The target is UDP-N-acetylglucosamine diphosphorylase from Bacillales.

Target sequence: MISLAKHIDYREFRHKKFVSKYDTKPWEILNNLSDYILQITAGNINSDPYIAEKNAYINNENIFIGKGTIIESGAYIKGPAYIGENVRIRSGAYIRENVIIGDNCKVGHASEIKNSILFDGLNASHFNYVGDSIVGKDVNLGAGVVCSNYKNLPYGSNISLYTFEGRIETGRNLFGAIIGDGCKIGCNSVLNPGSFLEESVITYSNINIRGYIEKNTIIKK

Starting nanobody, numbered sequentially along the chain: EVQLVESGGGLVQPGGSLRLSCAASGFTDDYGIDYWVRQAPGKGLEWVSEINFLIDSTKYPDSVKGRFTISRDNAKNTLYLQMNSLRPEDTAVYYCAKAVVLRGRRRRDYRGQGTLVTVSS

Predicted starting complex, target first:
Amino acid sequence: MISLAKHIDYREFRHKKFVSKYDTKPWEILNNLSDYILQITAGNINSDPYIAEKNAYINNENIFIGKGTIIESGAYIKGPAYIGENVRIRSGAYIRENVIIGDNCKVGHASEIKNSILFDGLNASHFNYVGDSIVGKDVNLGAGVVCSNYKNLPYGSNISLYTFEGRIETGRNLFGAIIGDGCKIGCNSVLNPGSFLEESVITYSNINIRGYIEKNTIIKK
Amino acid sequence: EVQLVESGGGLVQPGGSLRLSCAASGFTDDYGIDYWVRQAPGKGLEWVSEINFLIDSTKYPDSVKGRFTISRDNAKNTLYLQMNSLRPEDTAVYYCAKAVVLRGRRRRDYRGQGTLVTVSS
């Protein structure tokens, strides 16, 4: 039986109570992000100080932005979203619906995040797409890394999560990757739908990642 | 049927303390925002505290910060407001409230009947 806690240490994560409910069925996080975010953003009576540059667009419903976060001109935050403390959201970043961003993350130029939970210290600094994914602490996504979330064969088919015990049907037709803590993914690599990387995986550039990758693996080709 | 019932109000001298309780019933164990508002005589509603149990966050306006403490006992489904260093201007009817997100993404706020706090010499 899989356990998310084995690969992403969420004990100090702000959203640990939510995450722990789905520890053995982590794809269910993605099914429940919308309701959870709406609940935790319902009481916006006091705002912590953050900086939004003049031409940053922040939709005015169900978006929380933590203390010390800086949002550059040209960024677009659609929401619903909960953005943590000391996050850097760079020019041209696109934060779509149902996004949780932990503390000290970077979402950089032309990076797009959708229906995903990003743990503390995640870097998606350049031209990234992260859809329907769970990304562990201190992961670095090299420039141009894509978490592909949709199958073309069969078109729109159900996506399984790959594990060391085999495939688990998620019931989802949109599902990217689960990426354990500390992974470093080389530039222009693609994580195929349902990929599961345990902690501390490192890849070279331009790698086509598919399936289950155990901890401390280095993928060169 | 959902209910919120406040208790613990009363007459207290300036500088004194009171602890308000709010018993909640009829709610599923929903993940939402619990808060307190007050209404002084002849005034509108004023927010005085908020707790989000899901992320262990509390918030207070400057008028009560450092004097009031909100807490929740999830096992008893009870919200508390500890009020210390009370001042005559804290005299009000205090209401507990809960904001939940219903099916269809609509926010719904529930509020109790209130409990009177009088701070007077």
């Amino acid at each position: 039986m899989i356990s998310l806690a084995k690969h992403i240490d969420y004990r100090e994560f702000r959203h640990k109570k939510f995450v722990s409910k789905y520890d053995t069925k982590p794809w269910e996080i993605l099914n429940n992000l919308s309701d959870y975010i709406l609940q935790i953003t319902a009481g916006n009576i006091n705002s912590d100080p953050y900086i939004a540059e003049k031409n940053a667009y922040i939709n005015n419903e169900n978006i929380f932005i933590g203390k010390g976060t800086i949002i550059e001109s040209g960024a677009y935050i659609k929401g619903p979203a909960y953005i943590g403390e000391n996050v850097r959201i760079r020019s041209g970043a696109y934060i779509r619906e149902n996004v949780i961003i932990g503390d000290n993350c970077k979402v950089g130029h032309a990076s797009e995040i959708k229906n995903s939970i990003l743990f503390d210290g995640l870097n998606a600094s350049h031209f990234n797409y992260v859809g329907d994914s769970i990304v562990g602490k201190d992961v670095n996504l090299g420039a141009g890394v894509v978490c592909s979330n949709y199958k073309n064969l069969p078109y729109g088919s159900n996506i399984s999560l790959y594990t060391f015990e085999g495939r688990i049907e998620t019931g989802r037709n949109l599902f990217g990757a689960i990426i354990g803590d500390g992974c470093k993914i080389g530039c222009n690599s693609v994580l195929n739908p349902g990929s599961f990387l345990e902690e501390s995986v490192i890849t070279y550039s331009n790698i086509n990642i598919r399936g289950y990758i155990e901890k401390n693996t280095i993928i060169k080709k | 049927e959902v209910q919120l019932v406040e208790s613990g109000g009363g007459l207290v001298q300036p500088g004194g303390s009171l602890r308000l309780s709010c018993a909640a019933s009829g709610f599923t164990d929903d993940y939402g925002i619990d808060y307190w508002v007050r209404q002084a005589p002849g005034k509108g509603l004023e927010w005085v505290s908020e707790i989000n149990f899901l992320i262990d966050s509390t918030k207070y306006p400057d008028s009560v910060k450092g004097r009031f403490t909100i807490s929740r006992d999830n096992a008893k489904n009870t919200l508390y407001l500890q009020m210390n260093s009370l001042r005559p201007e804290d005299t009000a009817v205090y209401y507990c409230a809960k904001a939940v997100v219903l099916r269809g993404r609509r926010r719904r706020d529930y509020r109790g009947q209130g409990t009177l706090v009088t701070v007077s010499s």

No experiment stands behind these structures or binding outcomes; all are computed predictions.

## Step 1: Asn52Lys

Asn52, in the binder's CDR2, hydrogen-bonds to the backbone of target Ile40. What happens when it becomes a longer, positively charged lysine?

Result: The variant is predicted to bind better and becomes the parent, the design on which further changes are made. Lys52 keeps the bond, and binder Lys59 gains a salt bridge to target Asp48, so the benefit may be indirect.

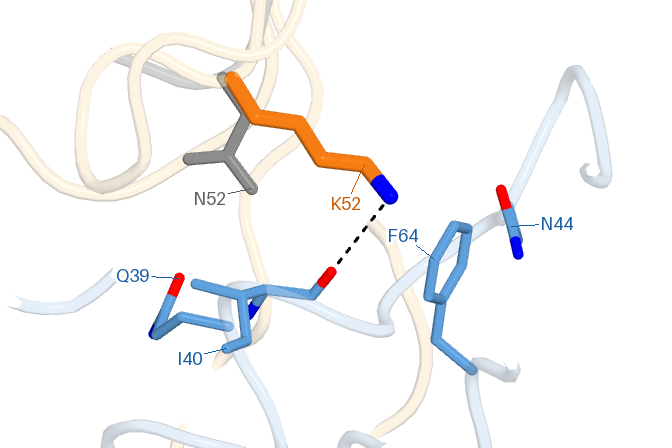
Asn52Lys, with the old side chain gray, the new one orange, and target Gln39, Ile40, Asn44 and Phe64 blue. Only one of the repeated predictions is pictured each time, with dashes for its possible hydrogen bonds; the text counts only contacts that most of the models share.

## Step 2: Arg107Leu

In the parent's CDR3, Arg107 lies against target Gly43 and hydrogen-bonds to its backbone. Can leucine take its place?

Result: The modelled interaction gets much weaker, with no reliable placement of the binder, and the parent stays. Leucine's side chain cannot donate a hydrogen bond, which probably contributes.

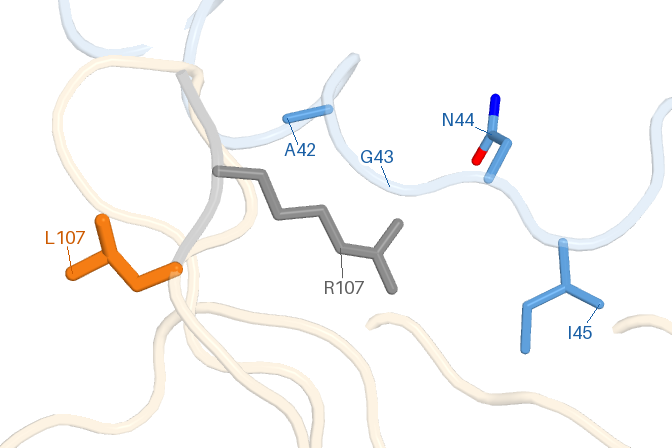
Arg107Leu beside target Ala42, Gly43, Asn44 and Ile45.

## Step 3: Thr58Ile

Thr58 in CDR2 has no lasting contact with the target. Does a nonpolar isoleucine make a difference?

Result: Predicted binding is essentially unchanged, and Thr58 is retained. Binder Arg105 picks up a hydrogen bond to target Ser34, but Ile58 itself stays out of the interface, which likely explains the indifference.

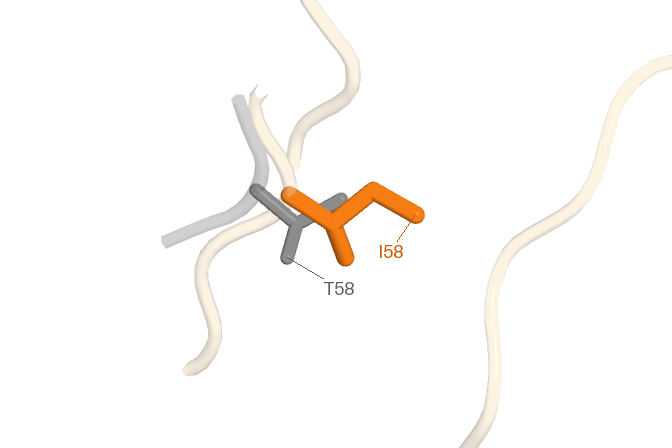
Thr58Ile, with no target residue near enough to draw.

## Step 4: Ala99Arg

Ala99 in CDR3 makes no consistent target contact. What does arginine do here?

Result: The modelled interaction gets stronger, and Ala99Arg is carried forward. Arg99 rests on target Ala42 and hydrogen-bonds to its backbone, while binder Arg105 and Arg107 gain bonds to target Ser34 and Asn62, respectively. Arginine seems to bring a donor to a backbone that alanine cannot reach.

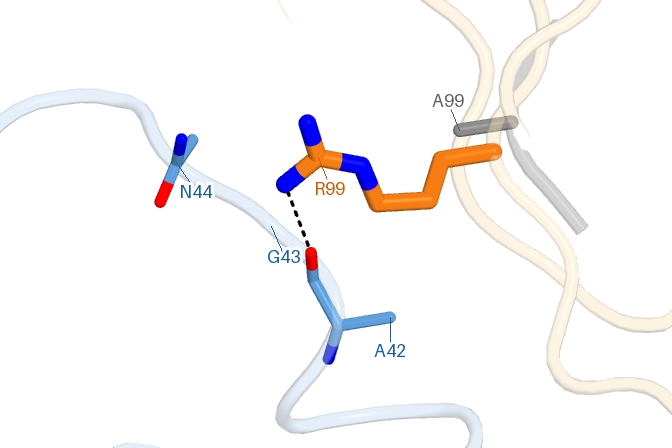
Ala99Arg with target Ala42, Gly43 and Asn44.

## Step 5: Glu50Val + Lys52Met + Lys59Asn + Arg99Trp

In CDR2, Glu50 touches target Gly43 and Ile45 and bonds to the latter's backbone, while Lys59 lies on target Ile45 and pairs with Asp48. Binder Lys52 and Arg99 contact target Ile40 and Ala42, respectively, each with a bond to the backbone. What follows from replacing all four charges?

Result: The variant is predicted to bind far worse and is dropped. No convincing complex emerges. Losing several polar contacts is a plausible cause, but this step cannot divide the blame.

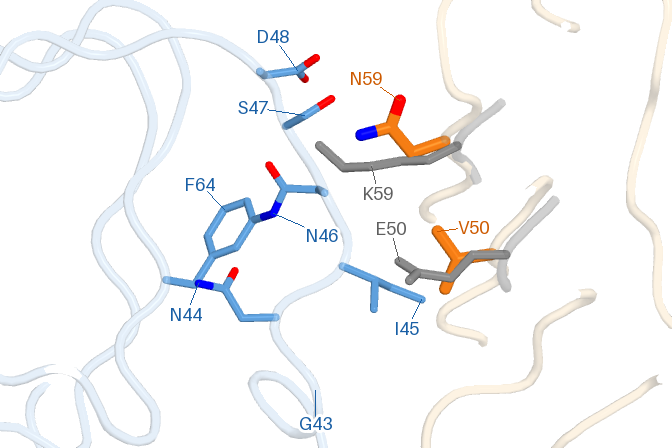
Lys59Asn and Glu50Val beside target Gly43 through Asp48 and Phe64.

## Step 6: Asp56Gly

Asp56 in CDR2 forms a salt bridge with target Lys17. What if its side chain is removed?

Result: The modelled interaction gets much weaker, so Asp56 stays. The binder's position becomes uncertain. Glycine gives up the charge and may also make the loop too flexible.

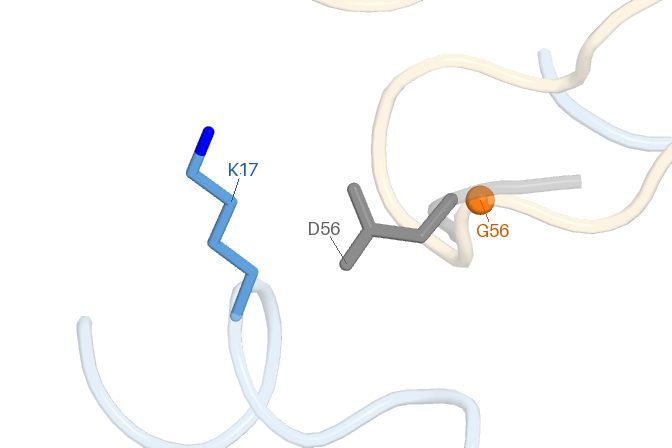
Asp56Gly beside target Lys17.

## Step 7: Asp56Ser

Serine is small, polar and neutral. How does it fare in place of binder Asp56, the partner of target Lys17?

Result: This variant is predicted to bind worse and is set aside. Ser56 only grazes Lys17, and binder Leu54 loses target Ile40, although binder Val101 gains a backbone hydrogen bond with target Gln39. Polarity alone apparently cannot replace the charge. The milder loss than with glycine may reflect a better-ordered loop.

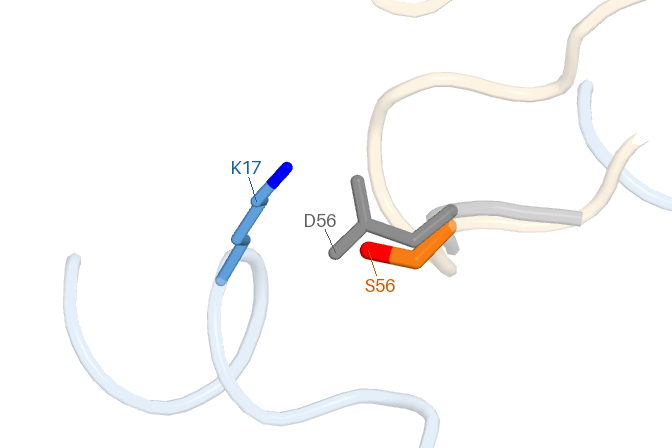
Asp56Ser with target Lys17.

## Step 8: Leu54Gln + Asp56Tyr + Val101His + Arg105Phe

In CDR2, Leu54 nestles against target Tyr36 and Ile40, and Asp56 pairs with target Lys17. In CDR3, Val101 contacts target Leu38 and Gln39, while Arg105 touches target Leu38 and bonds to Ser34. How does the interface respond to changing all four?

Result: The design is predicted to bind much worse, and the parent stands. The complex cannot be modelled with confidence. Two nonpolar contacts turn polar and a salt-bridge partner disappears, any of which could contribute.

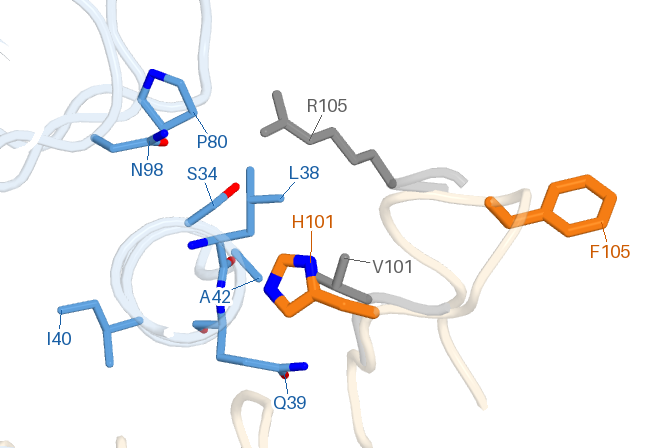
Val101His and Arg105Phe, overlaid on the parent's pose, near target Ser34, Leu38 and Gln39.

## Step 9: Arg99Trp

Binder Arg99 both touches target Ala42 and bonds to its backbone. What does tryptophan do as a lone change?

Result: The modelled interaction gets weaker, and arginine is kept. Trp99 still meets Ala42 but makes no hydrogen bond to it, and binder Glu50 loses its bond to the backbone of target Ile45. Bulk appears insufficient without a well-placed donor.

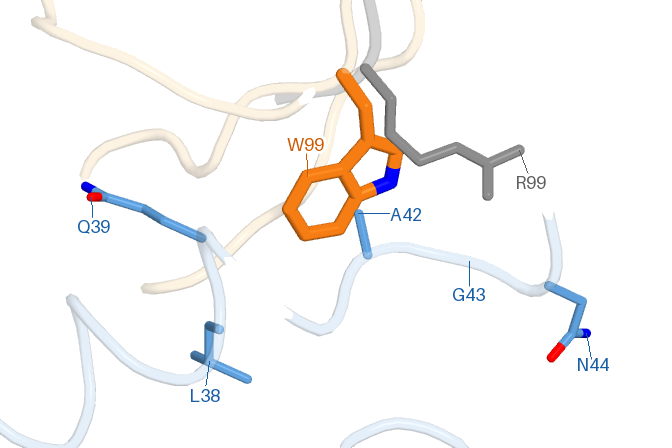
Arg99Trp near target Leu38, Gln39, Ala42, Gly43 and Asn44.

## Step 10: Lys59Asn

Binder Lys59 lies along target Ile45 and forms a salt bridge with Asp48. How does a shorter, neutral asparagine compare?

Result: The variant is predicted to bind worse, so Lys59 remains. Asn59 trades both contacts for a bond to the backbone of target Asn46. Binder Val101 shifts from target Gln39 to Ala42, and binder Arg105 loses target Ser34. The new bond seems too little to replace lysine's reach and charge.

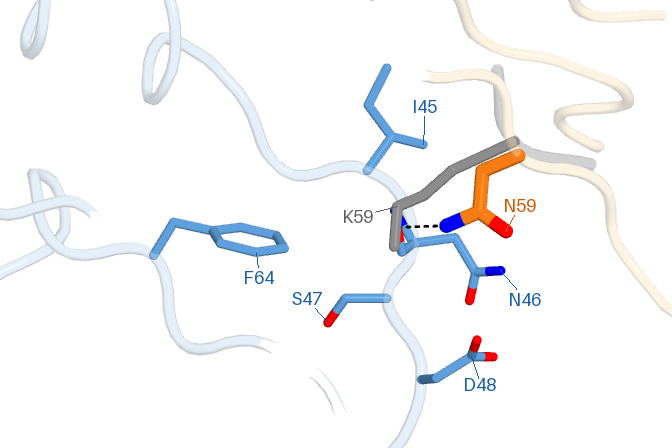
Lys59Asn with target Ile45 through Asp48 and Phe64.

## Step 11: Glu50Trp

Binder Glu50 sits against target Gly43 and Ile45, bonding to the Ile45 backbone. Does a large aromatic ring suit this spot?

Result: The modelled interaction weakens, and the change is discarded. Trp50 still touches Ile45 but loses Gly43 and the hydrogen bond. This target loop probably prefers an acceptor, which glutamate supplies and tryptophan does not.

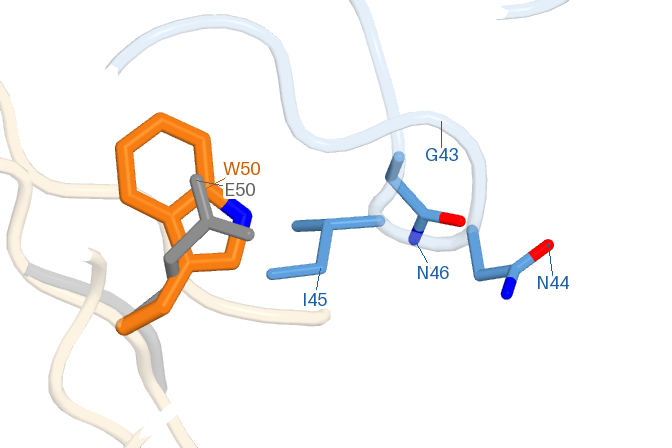
Glu50Trp beside target Gly43 through Asn46.

## Step 12: Leu54Lys

Binder Leu54 is in contact with target Tyr36 and Ile40. What is the effect of lysine here?

Result: The design is predicted to bind far worse, with no dependable bound arrangement, and Leu54 stays. A charge against these largely nonpolar side chains would likely have to shed water without finding a partner.

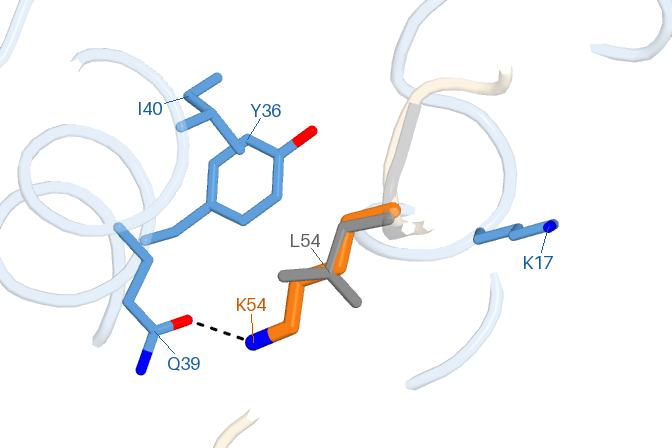
Leu54Lys among target Lys17, Tyr36, Gln39 and Ile40.

## Step 13: Tyr31Ile + Ile33Val + Lys52Ile + Phe53Tyr

In CDR1, Tyr31 touches target Gln39, and Ile33 covers target Ala42 and Gly43. In CDR2, Lys52 contacts target Ile40 and bonds to its backbone, while the backbone of Phe53 bonds to target Lys17. What do these changes do together?

Result: The modelled interaction gets much stronger, making this the new parent. Ile31 and Val33 keep their predecessors' contacts, and Ile52 leans on Ile40 without the hydrogen bond. Tyr53 keeps its backbone bond and now also lies against Lys17, while binder Val101 gains a backbone bond with target Gln39. A closer nonpolar fit may be responsible, though no single change can be credited.

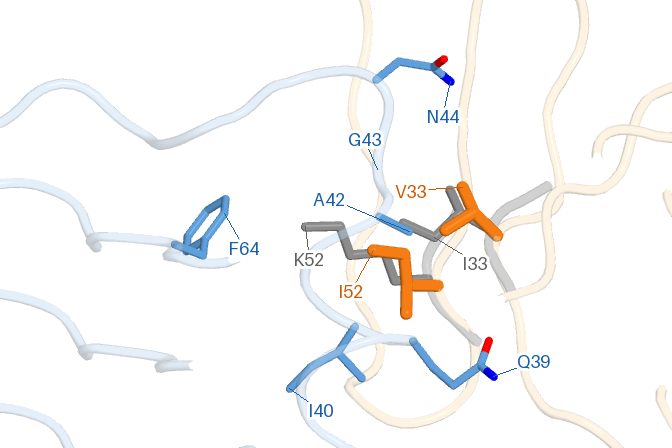
Ile33Val and Lys52Ile near target Gln39, Ile40, Ala42 and Gly43.

## Step 14: Asp56Glu

Binder Asp56 still pairs with target Lys17. Does lengthening the acid by one carbon matter?

Result: Predicted binding stays about level, and the parent keeps aspartate. Glu56 preserves the salt bridge, though binder Tyr53 loses its backbone bond to Lys17. Taken with glycine and serine, this suggests that charge matters more than exact length.

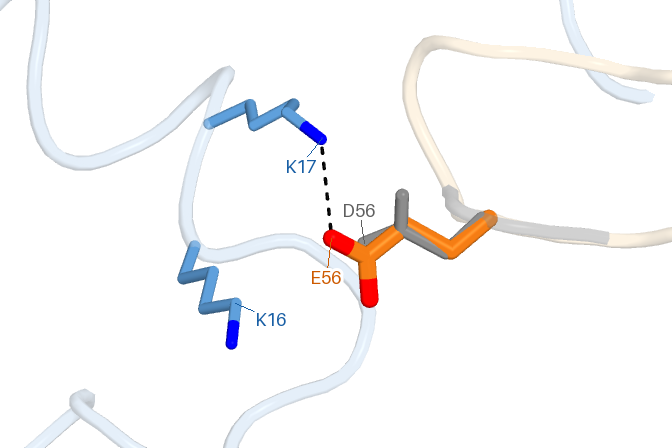
Asp56Glu beside target Lys16 and Lys17.

## Step 15: Ile31Thr + Tyr53Trp + Ile55Met + Lys59His

Binder Ile31 touches target Gln39, and binder Tyr53 contacts and bonds to target Lys17. In CDR2, Ile55 fits among target Arg14, Ile40 and Tyr82, while Lys59 engages target Ile45 and Asp48. How does this combination fare?

Result: It is predicted to bind much worse and is not kept. Trp53 has no lasting contact, His59 holds Ile45 without the salt bridge, and binder Val101 loses its backbone bond to Gln39. In return, Thr31 bonds to Gln39, binder Leu54 also touches it, and Met55 adds target His15. The missing salt bridge echoes step 10 but may be only part of the cause.

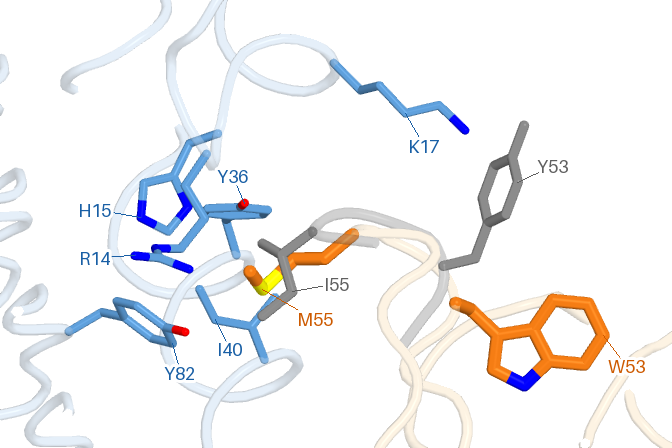
Ile55Met and Tyr53Trp with target Arg14, His15, Lys17, Tyr36, Ile40 and Tyr82.

## Step 16: Arg99Ser

In this parent, Arg99 rests on target Ala42 and hydrogen-bonds to both its backbone and target Asn44. Can a small hydroxyl side chain serve instead?

Result: The modelled interaction gets far weaker, and Arg99 is retained. Ser99 touches Ala42 but forms neither bond. Binder Glu50 also loses target Gly43, and binder Lys59 loses target Ile45 and Asp48. Serine is probably too short, and arginine may help hold this whole target loop against CDR2.

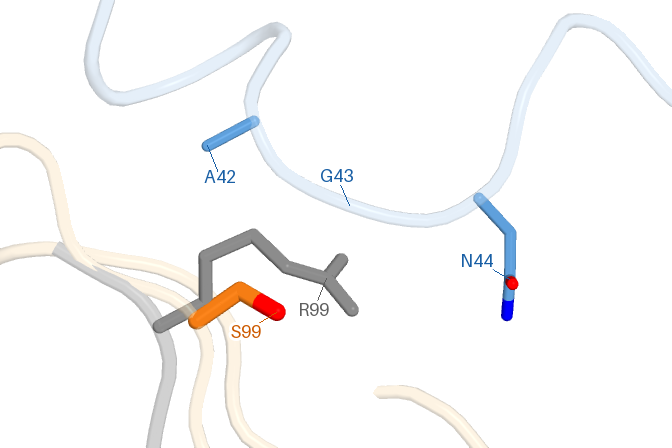
Arg99Ser beside target Ala42, Gly43 and Asn44.

## What the target wants from a binder

The best design comes from step 13 and is predicted to bind far better than the start, with a confidently modelled interface. It carries Tyr31Ile + Ile33Val + Asn52Ile + Phe53Tyr + Ala99Arg.

Final sequence: EVQLVESGGGLVQPGGSLRLSCAASGFTDDIGVDYWVRQAPGKGLEWVSEIIYLIDSTKYPDSVKGRFTISRDNAKNTLYLQMNSLRPEDTAVYYCAKRVVLRGRRRRDYRGQGTLVTVSS

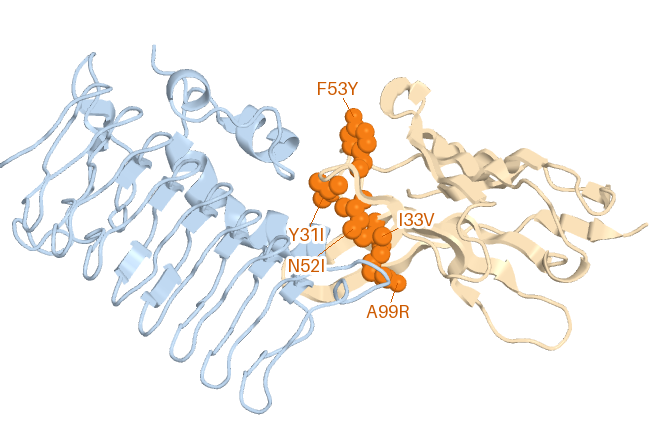
The final complex, with the target pale blue, the binder pale orange and the side chains that differ from the start as orange spheres.

The predictions favor a nonpolar patch over target Tyr36 through Gly43, supplied by binder Ile31, Val33, Ile52, Leu54, Ile55 and Val101, with Tyr53 against target Lys17. Of these residues, only Leu54 is tested by a lone change; Ile31, Val33, Ile52 and Tyr53 are supported as a set.

Around that patch, they favor an acid at binder position 56 for target Lys17 and lysine at 59 for target Asp48. The target segment from Thr41 to Ile45 is best served by hydrogen-bonding partners: arginines at binder positions 99 and 107, and glutamate at 50.

The models argue against neutralizing either salt bridge, putting lysine at binder position 54, or swapping the hydrogen-bonding side chains at 50, 99 and 107 for ones that are too short or mainly offer bulk.